The surface covered by this nanobody lay on a bacterial DprA winged helix domain-containing protein. It ran from a helical face, where small residues sat among hydrophobic ones, onto more polar strands and loops. All structures and changes in binding described here were predicted by computation, not measured.

Target sequence: MLREFKIQKSKVKSESQKFANLSKDEMRIVRVLENESLQFDEIVRKLKIDSAKLGTILSFMEVKGLLKNSGGSYSLSN

Starting nanobody: QVQLVESGGGLVQAGGSLRLSCAASGSPVSGAINGWYRQAPGKQRELVATILPDGGPLYADSVKGRFTISRDNAKNTVYLQMNSLKPEDTAVYYCRHFPERSGRYRDYWGQGTQVTVSS

Modelled complex:
């Protein structure tokens, strides 16, 4: 068995477990942010989600270390 | 015009305490999402604590048990009580005010207050 193959499997498993316990709405947010930073209003428009609900969900995700908010712009944490 | 003025920062020895204040004008803190973020030199700004519209607080793991966020609606002010301070807590602390209203979604930020914890 090749070392490269084991490394690829481990990497894929780690990424899969990072997102394993996300709610449906949390996963939707991750997907719109995977390649860009967005303002709050942009996320509301893209997901057509209630703004009060979104504000709460984003706060929980920030506390979990999944997102960062830099001057009103949301992006995934590394 | 919405304004946020942070105060209460300073130099303190490890193990000490500070209380930060964020006085808001032009927008009520009641019913909003309010929070404290910090940025250390060379690092990205990170969430420290937030208080939800219903008053429920959330904390980053690094500050749980040491920091307490609270809100005084009569004074329109948000507080961060910081106890058992560590050198790793050294940063500029920014307050965030995010009023939740249908049709208006504006994030407001203070100018920051420096907290320096010496070892």
């Amino acid at each position: 068995m090749l070392r490269e193959f084991k490394i690829q499997k481990s990497k894929v498993k780690s990424e899969s477990q990072k997102f394993a316990n996300l709610s449906k709405d949390e996963m939707r947010i991750v997907r719109v942010l995977e390649n860009e930073s967005l303002q709050f209003d942009e996320i509301v428009r893209k997901l057509k989600i209630d703004s009060a609900k979104l504000g709460t969900i984003l706060s929980f995700m920030e506390v979990k270390g999944l997102l960062k908010n830099s001057g009103g712009s949301y992006s995934l944490s590394n | 015009q919405v304004q946020l003025v942070e105060s209460g920062g300073g130099l303190v020895q490890a193990g000490g305490s500070l209380r930060l204040s964020c006085a808001a004008s032009g927008s009520p803190v009641s019913g909003a999402i309010n929070g404290w973020y910090r940025q250390a030199p060379g690092k990205q700004r990170e969430l420290v604590a937030t208080i939800l519209p219903d008053g429920g607080p959330l904390y980053a793991d690094s500050v749980k048990g040491r920091f307490t966020i609270s809100r005084d609606n009569a004074k329109n002010t948000v507080y961060l009580q910081m106890n058992s301070l560590k050198p790793e807590d050294t940063a500029v602390y920014y307050c965030r005010h995010f009023p939740e209203r249908s049709g208006r979604y504006r994030d407001y930020w203070g100018q920051g207050t420096q907290v320096t914890v010496s070892s």

Numbering is sequential along each chain and follows no antibody scheme. At the start, the binder's CDR1 and CDR2 rested on the target's helical residues Gly55, Ser59, Phe60 and Val63. CDR3 reached target Phe40, Ser51, Gly72 and Tyr74, while the framework met target Glu62, Val63 and Lys68.

## Design 1: positions 96 and 107

In this binder, p.Arg96His with p.Asp107Glu reduced predicted binding relative to the start. In CDR3, Arg96 had hydrogen-bonded to target Tyr74, and Asp107 had rested against target Gly72. The variant could not be placed reliably on the target. Histidine may have been too short to replace arginine, but the two effects were not separated.

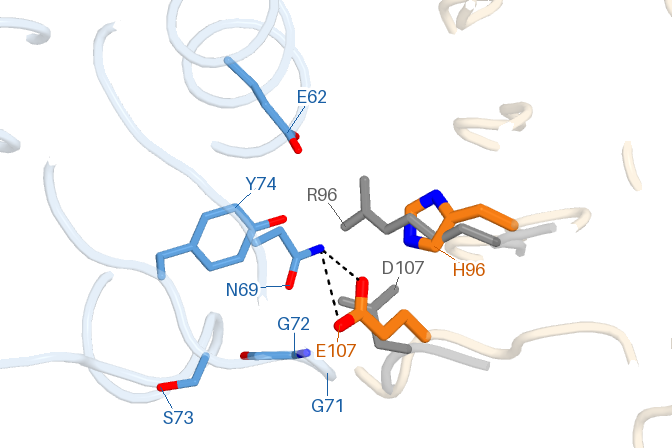
The edits p.Arg96His and p.Asp107Glu, with old side chains in gray, new ones in orange, and target residues including Glu62, Gly72 and Tyr74 in blue. Throughout, dashed lines are the polar contacts of just the one model drawn; the text follows the consensus of the predictions, so the two can differ.

## Design 2: positions 59 and 107

Carrying p.Tyr59Asn and p.Asp107Trp, the binder was predicted to bind less well than the start. Its CDR2 residue Tyr59 had only grazed target Val63. A bulky tryptophan might have crowded the target loop at Gly72, but with no dependable model of the complex, the cause stayed open.

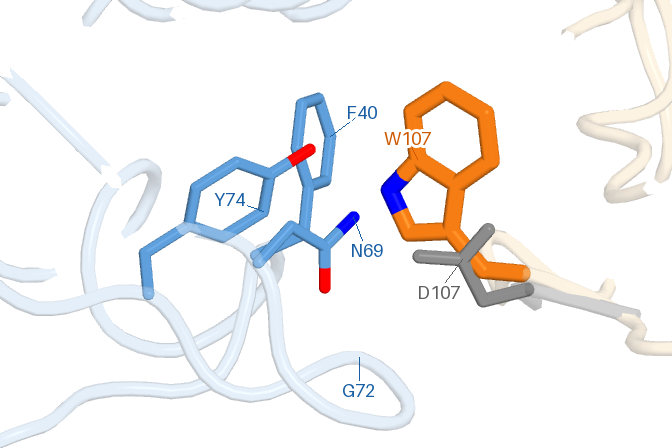
The edit p.Asp107Trp, laid onto the earlier pose near target Asn69, Gly72 and Tyr74.

## Design 3: position 96

With p.Arg96Val alone, predicted binding went down. No convincing binding geometry emerged, but valine cannot supply the side-chain hydrogen bond to target Tyr74. Like the histidine variant, this suggested a need for arginine's long polar reach. The starting nanobody remained the best design so far.

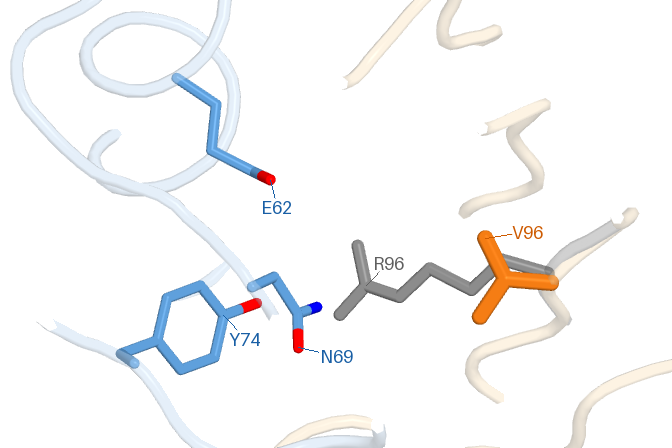
The edit p.Arg96Val, superimposed on the earlier pose beside target Glu62, Asn69 and Tyr74.

## Design 4: position 100

In this binder, p.Glu100Phe greatly boosted predicted binding. The CDR3 glutamate had only brushed target Ala52, whereas phenylalanine lay against target Phe40, Ser51 and Ala52. Binder Asp107 lost its packing against target Gly72. Replacing a charge with a hydrophobic ring probably suited this largely nonpolar patch, and the edit was carried forward.

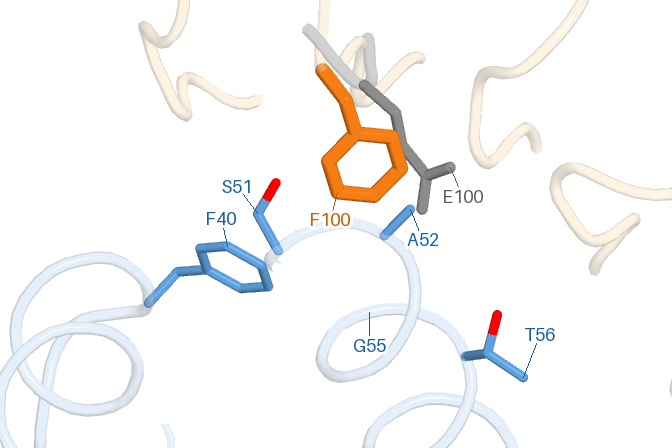
The edit p.Glu100Phe beside target Phe40, Ser51 and Ala52.

## Design 5: positions 52 and 100

Carrying p.Leu52Arg and p.Phe100Leu, the binder was severely impaired in predicted binding relative to the best design so far. In CDR2, Leu52 had been touching target Thr56, so arginine brought a long, charged chain to a packing site, while leucine replaced the new CDR3 ring. The modelled complex was too uncertain to show what either did.

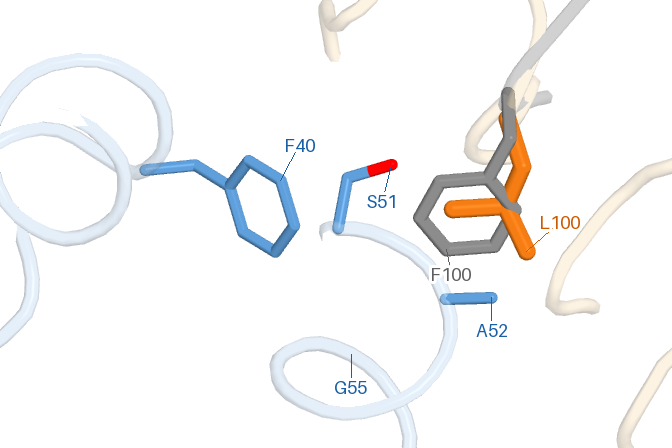
The edit p.Phe100Leu near target Phe40, Ser51, Ala52 and Gly55.

## Design 6: positions 56 and 100

With p.Gly56Thr and p.Phe100Leu, predicted binding stayed about level, and the pair was not kept. Binder position 56, in CDR2, made no lasting contact in either form. Leu100 touched only target Ala52, while binder Tyr105 gained a hydrogen bond to target Ser51. Leucine thus seemed tolerable, pointing to arginine as the likelier problem in design 5.

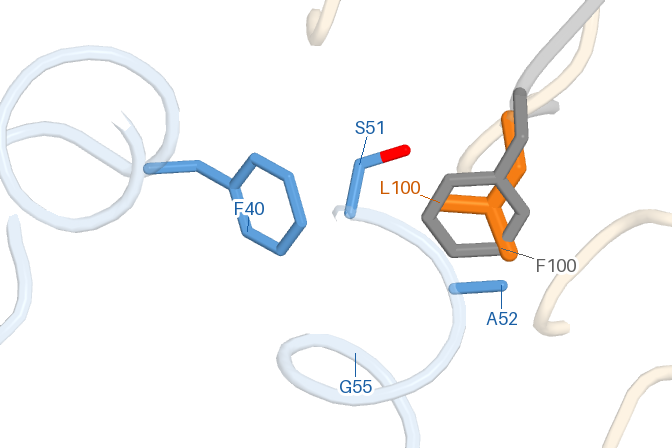
The edit p.Phe100Leu with target Phe40, Ser51, Ala52 and Gly55.

## Design 7: position 58

In this binder, p.Leu58Val reduced predicted binding and was dropped. The CDR2 leucine had spanned target Ser59, Phe60 and Val63, but valine reached only the last two. Binder Thr50 picked up target Ser59, and binder Phe100 lost target Phe40. Valine was probably too short to cover this stretch of helix as well.

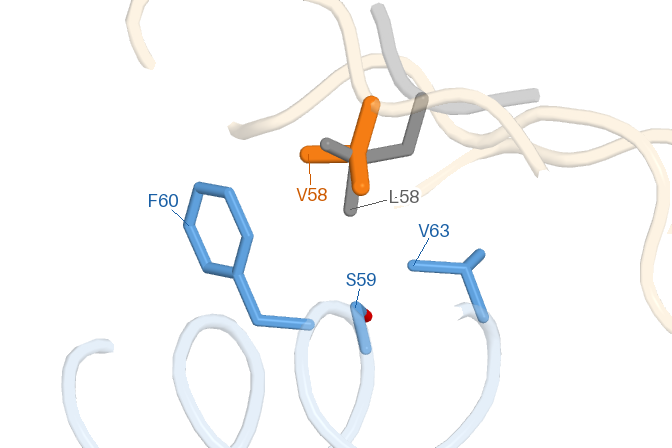
The edit p.Leu58Val facing target Ser59, Phe60 and Val63.

## Design 8: position 100

Carrying p.Phe100Trp, the binder fell below the best design so far in predicted binding. Tryptophan kept the contacts with target Ser51 and Ala52 but not Phe40. Leucine had lost that contact too without evident cost, so the bulk of the double ring was the more plausible explanation. Phenylalanine stayed.

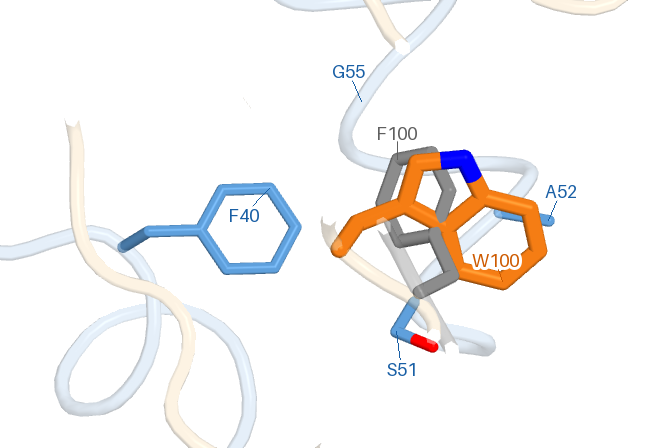
The edit p.Phe100Trp next to target Phe40, Ser51 and Ala52.

## Design 9: position 33

With p.Ile33Phe, predicted binding went up. The CDR1 isoleucine had touched only target Gly55, while phenylalanine covered Thr56 as well. Glycine leaves a helix surface open, and a flat ring probably made better use of that space. The edit was kept, although binder Phe100 no longer touched target Phe40.

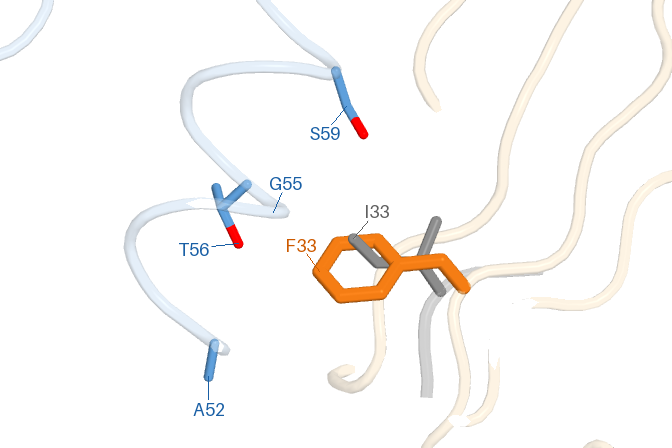
The edit p.Ile33Phe alongside target Ala52, Gly55, Thr56 and Ser59.

## Design 10: positions 58 and 99

In this binder, p.Leu58Ile with p.Pro99Val boosted predicted binding, and both were carried forward. Leu58 had by then contacted only target Ser59 and Phe60, and isoleucine added Val63. Position 99, in CDR3, had no stable contact before or after.

Elsewhere, binder Tyr37 gained a hydrogen bond to target Asn69, and binder Leu47 and Leu52 met target Ser59 and Phe60, respectively. Binder Phe100 drew back from target Ser51 and Ala52, and binder Tyr105 from target Asp41. Isoleucine's branching or a loop freed of proline could have caused this resettling, so neither edit could be credited alone.

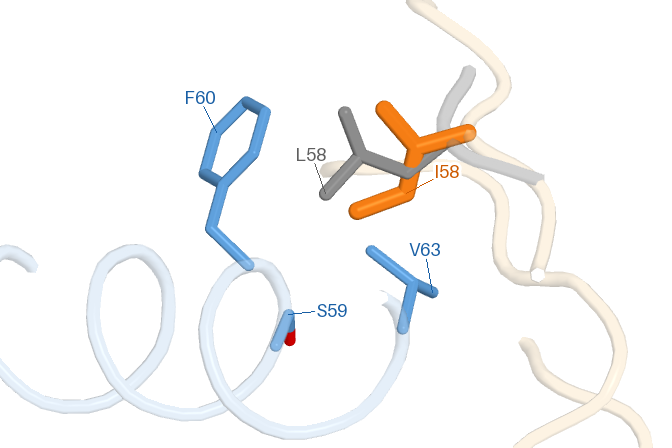
The edit p.Leu58Ile facing target Ser59, Phe60 and Val63.

## Design 11: positions 33 and 59

Carrying p.Phe33Val and p.Tyr59Phe, the binder was predicted to bind far more weakly than the best design so far. It had no trustworthy placement on the target. Phe33 had covered target Gly55 and Thr56, whereas Tyr59 had scarcely reached target Val63, making the loss of the CDR1 ring the likelier, though unproven, cause.

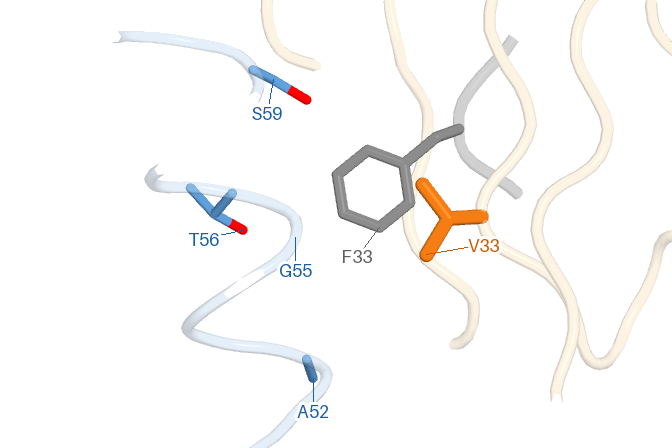
The edit p.Phe33Val near target Gly55, Thr56 and Ser59.

## Design 12: position 33

With the reversion p.Phe33Ile, predicted binding went down sharply. Isoleucine kept target Gly55 but lost Thr56. Binder Gln44, Leu52 and Tyr105 also lost packing against target Lys68, Phe60 and Ala52, respectively, although Tyr105 gained a hydrogen bond to target Ser51. The ring apparently helped to seat the wider interface, and it was retained.

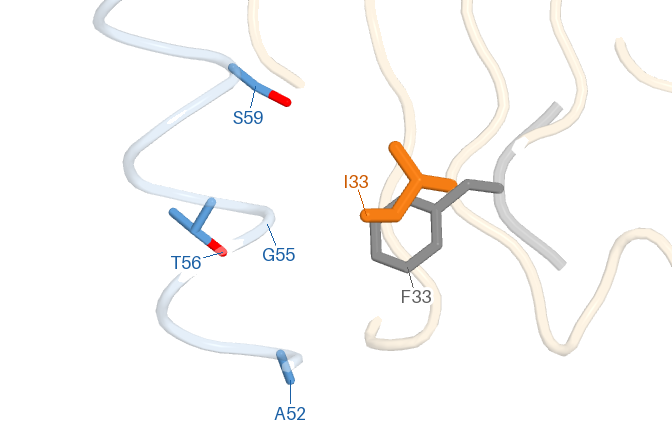
The edit p.Phe33Ile near target Gly55, Thr56 and Ser59.

## Design 13: position 107

In this binder, p.Asp107His reduced predicted binding and was not kept. Aspartate had only skimmed target Gly72, while histidine lay against Gly72 and Tyr74 and hydrogen-bonded to target Asn69. However, the binder's framework Trp109 lost target Asn69, and its Leu52 lost target Phe60. The local gains seemed to come at the expense of packing elsewhere.

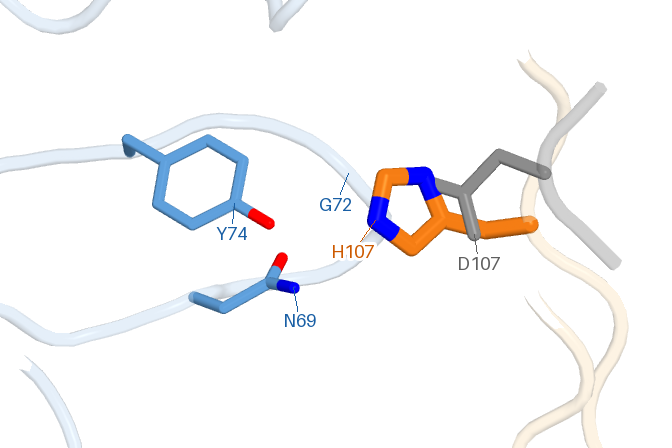
The edit p.Asp107His beside target Asn69, Gly72 and Tyr74.

## Design 14: position 98

Carrying p.Phe98Glu, the binder was greatly impaired in predicted binding against the best design so far. In CDR3, Phe98 had rested on target Phe40, and the variant could not be positioned with confidence. Glutamate presumably both removed an aromatic pairing and put a charge beside a nonpolar ring.

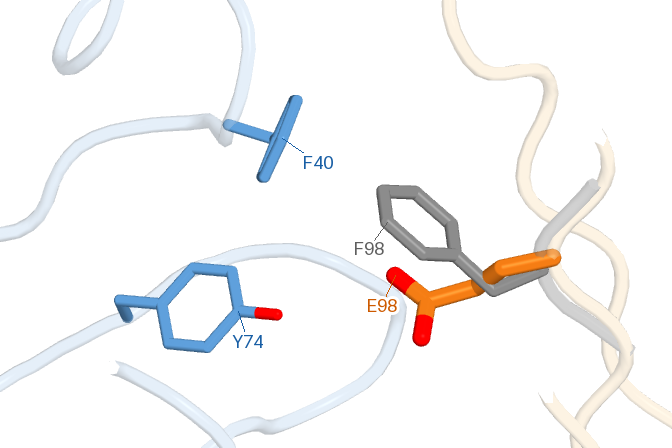
The edit p.Phe98Glu, overlaid on the earlier pose near target Phe40 and Tyr74.

## Design 15: positions 105 and 107

With p.Tyr105Phe and p.Asp107Thr, predicted binding fell steeply, and both were dropped. In CDR3, Tyr105 had covered target Phe40, Ser51 and Ala52. Phenylalanine exchanged Ala52 for target Asp41, adding a backbone hydrogen bond there, while Thr107 stayed marginal to target Gly72. Binder Phe33 and Gln44 lost target Thr56 and Lys68, and binder Tyr37 lost its hydrogen bond to target Asn69. The tyrosine hydroxyl may have mattered, but its removal was not tested alone.

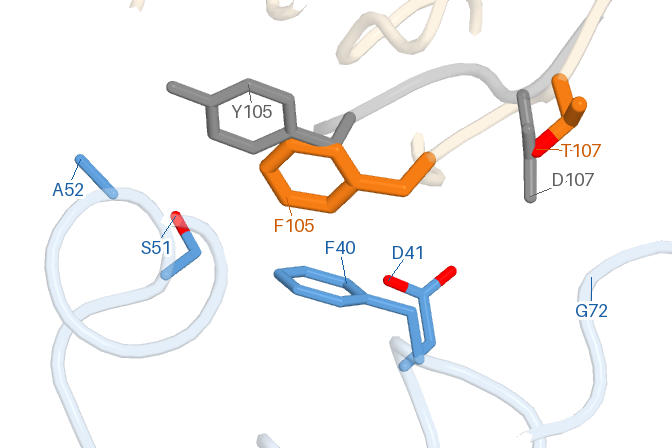
The edits p.Tyr105Phe and p.Asp107Thr with target Phe40, Asp41, Ser51, Ala52 and Gly72.

## Design 16: positions 100 and 105

In this binder, p.Phe100Met with p.Tyr105Lys greatly reduced predicted binding, and neither was kept. Methionine met target Ser51 and Ala52, where phenylalanine had only grazed Ser51, but lysine held none of tyrosine's contacts. Binder Arg106 reached target Phe40 and formed a salt bridge with target Asp41, while binder Gln44, Leu52 and Trp109 lost contacts. Losing the tyrosine ring was a plausible cause, though it was not isolated.

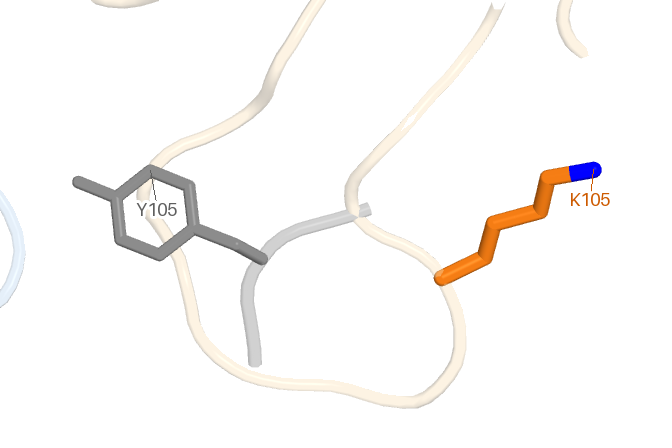
The edit p.Tyr105Lys, with the old binder laid onto the new pose and no target residue near enough to draw.

## Design 17: position 105

Carrying p.Tyr105Ile, the binder fell far below the best design so far in predicted binding. Isoleucine touched target Phe40 and Asp41 but left Ser51 and Ala52. Binder Phe100 took over all three of tyrosine's former partners, yet binder Leu52 and Ile58 lost target Phe60 and Ser59, respectively. Tyrosine probably filled this patch in a way that also kept CDR2 seated.

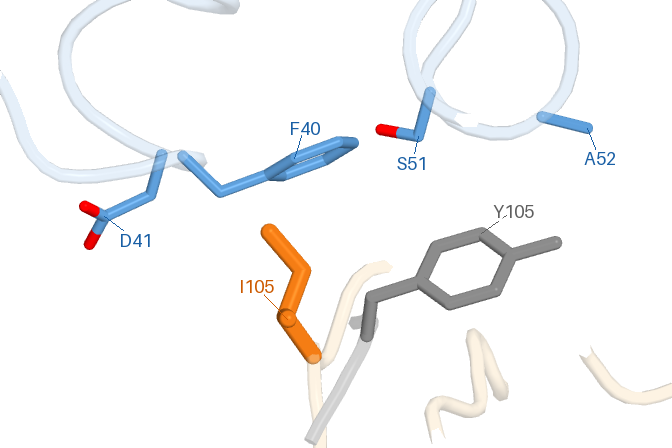
The edit p.Tyr105Ile beside target Phe40, Asp41, Ser51 and Ala52.

## The resulting interface

Design 10 was the best overall, combining p.Ile33Phe, p.Leu58Ile, p.Pro99Val and p.Glu100Phe. It was predicted to bind far better than the start, and its interface was modelled with confidence.

Final nanobody: QVQLVESGGGLVQAGGSLRLSCAASGSPVSGAFNGWYRQAPGKQRELVATILPDGGPIYADSVKGRFTISRDNAKNTVYLQMNSLKPEDTAVYYCRHFVFRSGRYRDYWGQGTQVTVSS

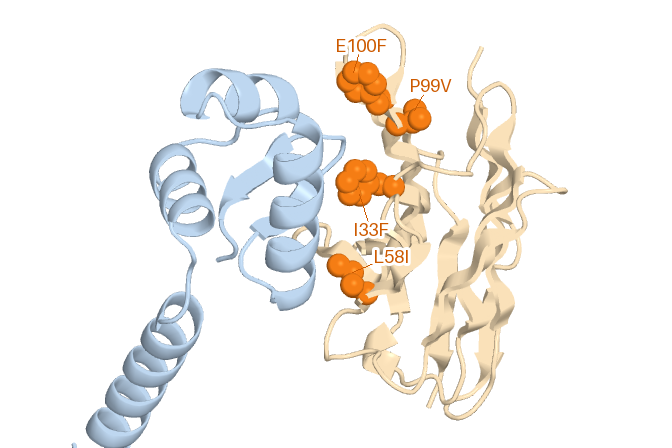
The whole final complex, with the target in pale blue, the binder in pale orange and the side chains that differ from the start as orange spheres.

On the target's helical face, the predictions favored aromatic and aliphatic cover: binder Phe33 over Gly55 and Thr56, binder Phe98 and Tyr105 around Phe40, and binder Leu52 and Ile58 around Phe60. Ile58 was favored in company with Val99. Binder position 100 preferred phenylalanine to glutamate or tryptophan and appeared to tolerate leucine, although it made little contact in the end.

On the polar side, the favored design kept binder Arg96 hydrogen-bonded to target Tyr74. Its framework contributed too, with Tyr37 hydrogen-bonded to target Glu62 and Asn69, and Glu46 in a salt bridge with target Lys68.

The predictions argued against smaller side chains at binder positions 33, 58 and 96, against charge at 98 and probably 52, and against replacing Tyr105. No design that altered binder Asp107 improved predicted binding, even with added contacts. Overall, they favored well-fitted hydrophobic side chains on the helices, with the neighboring polar contacts preserved.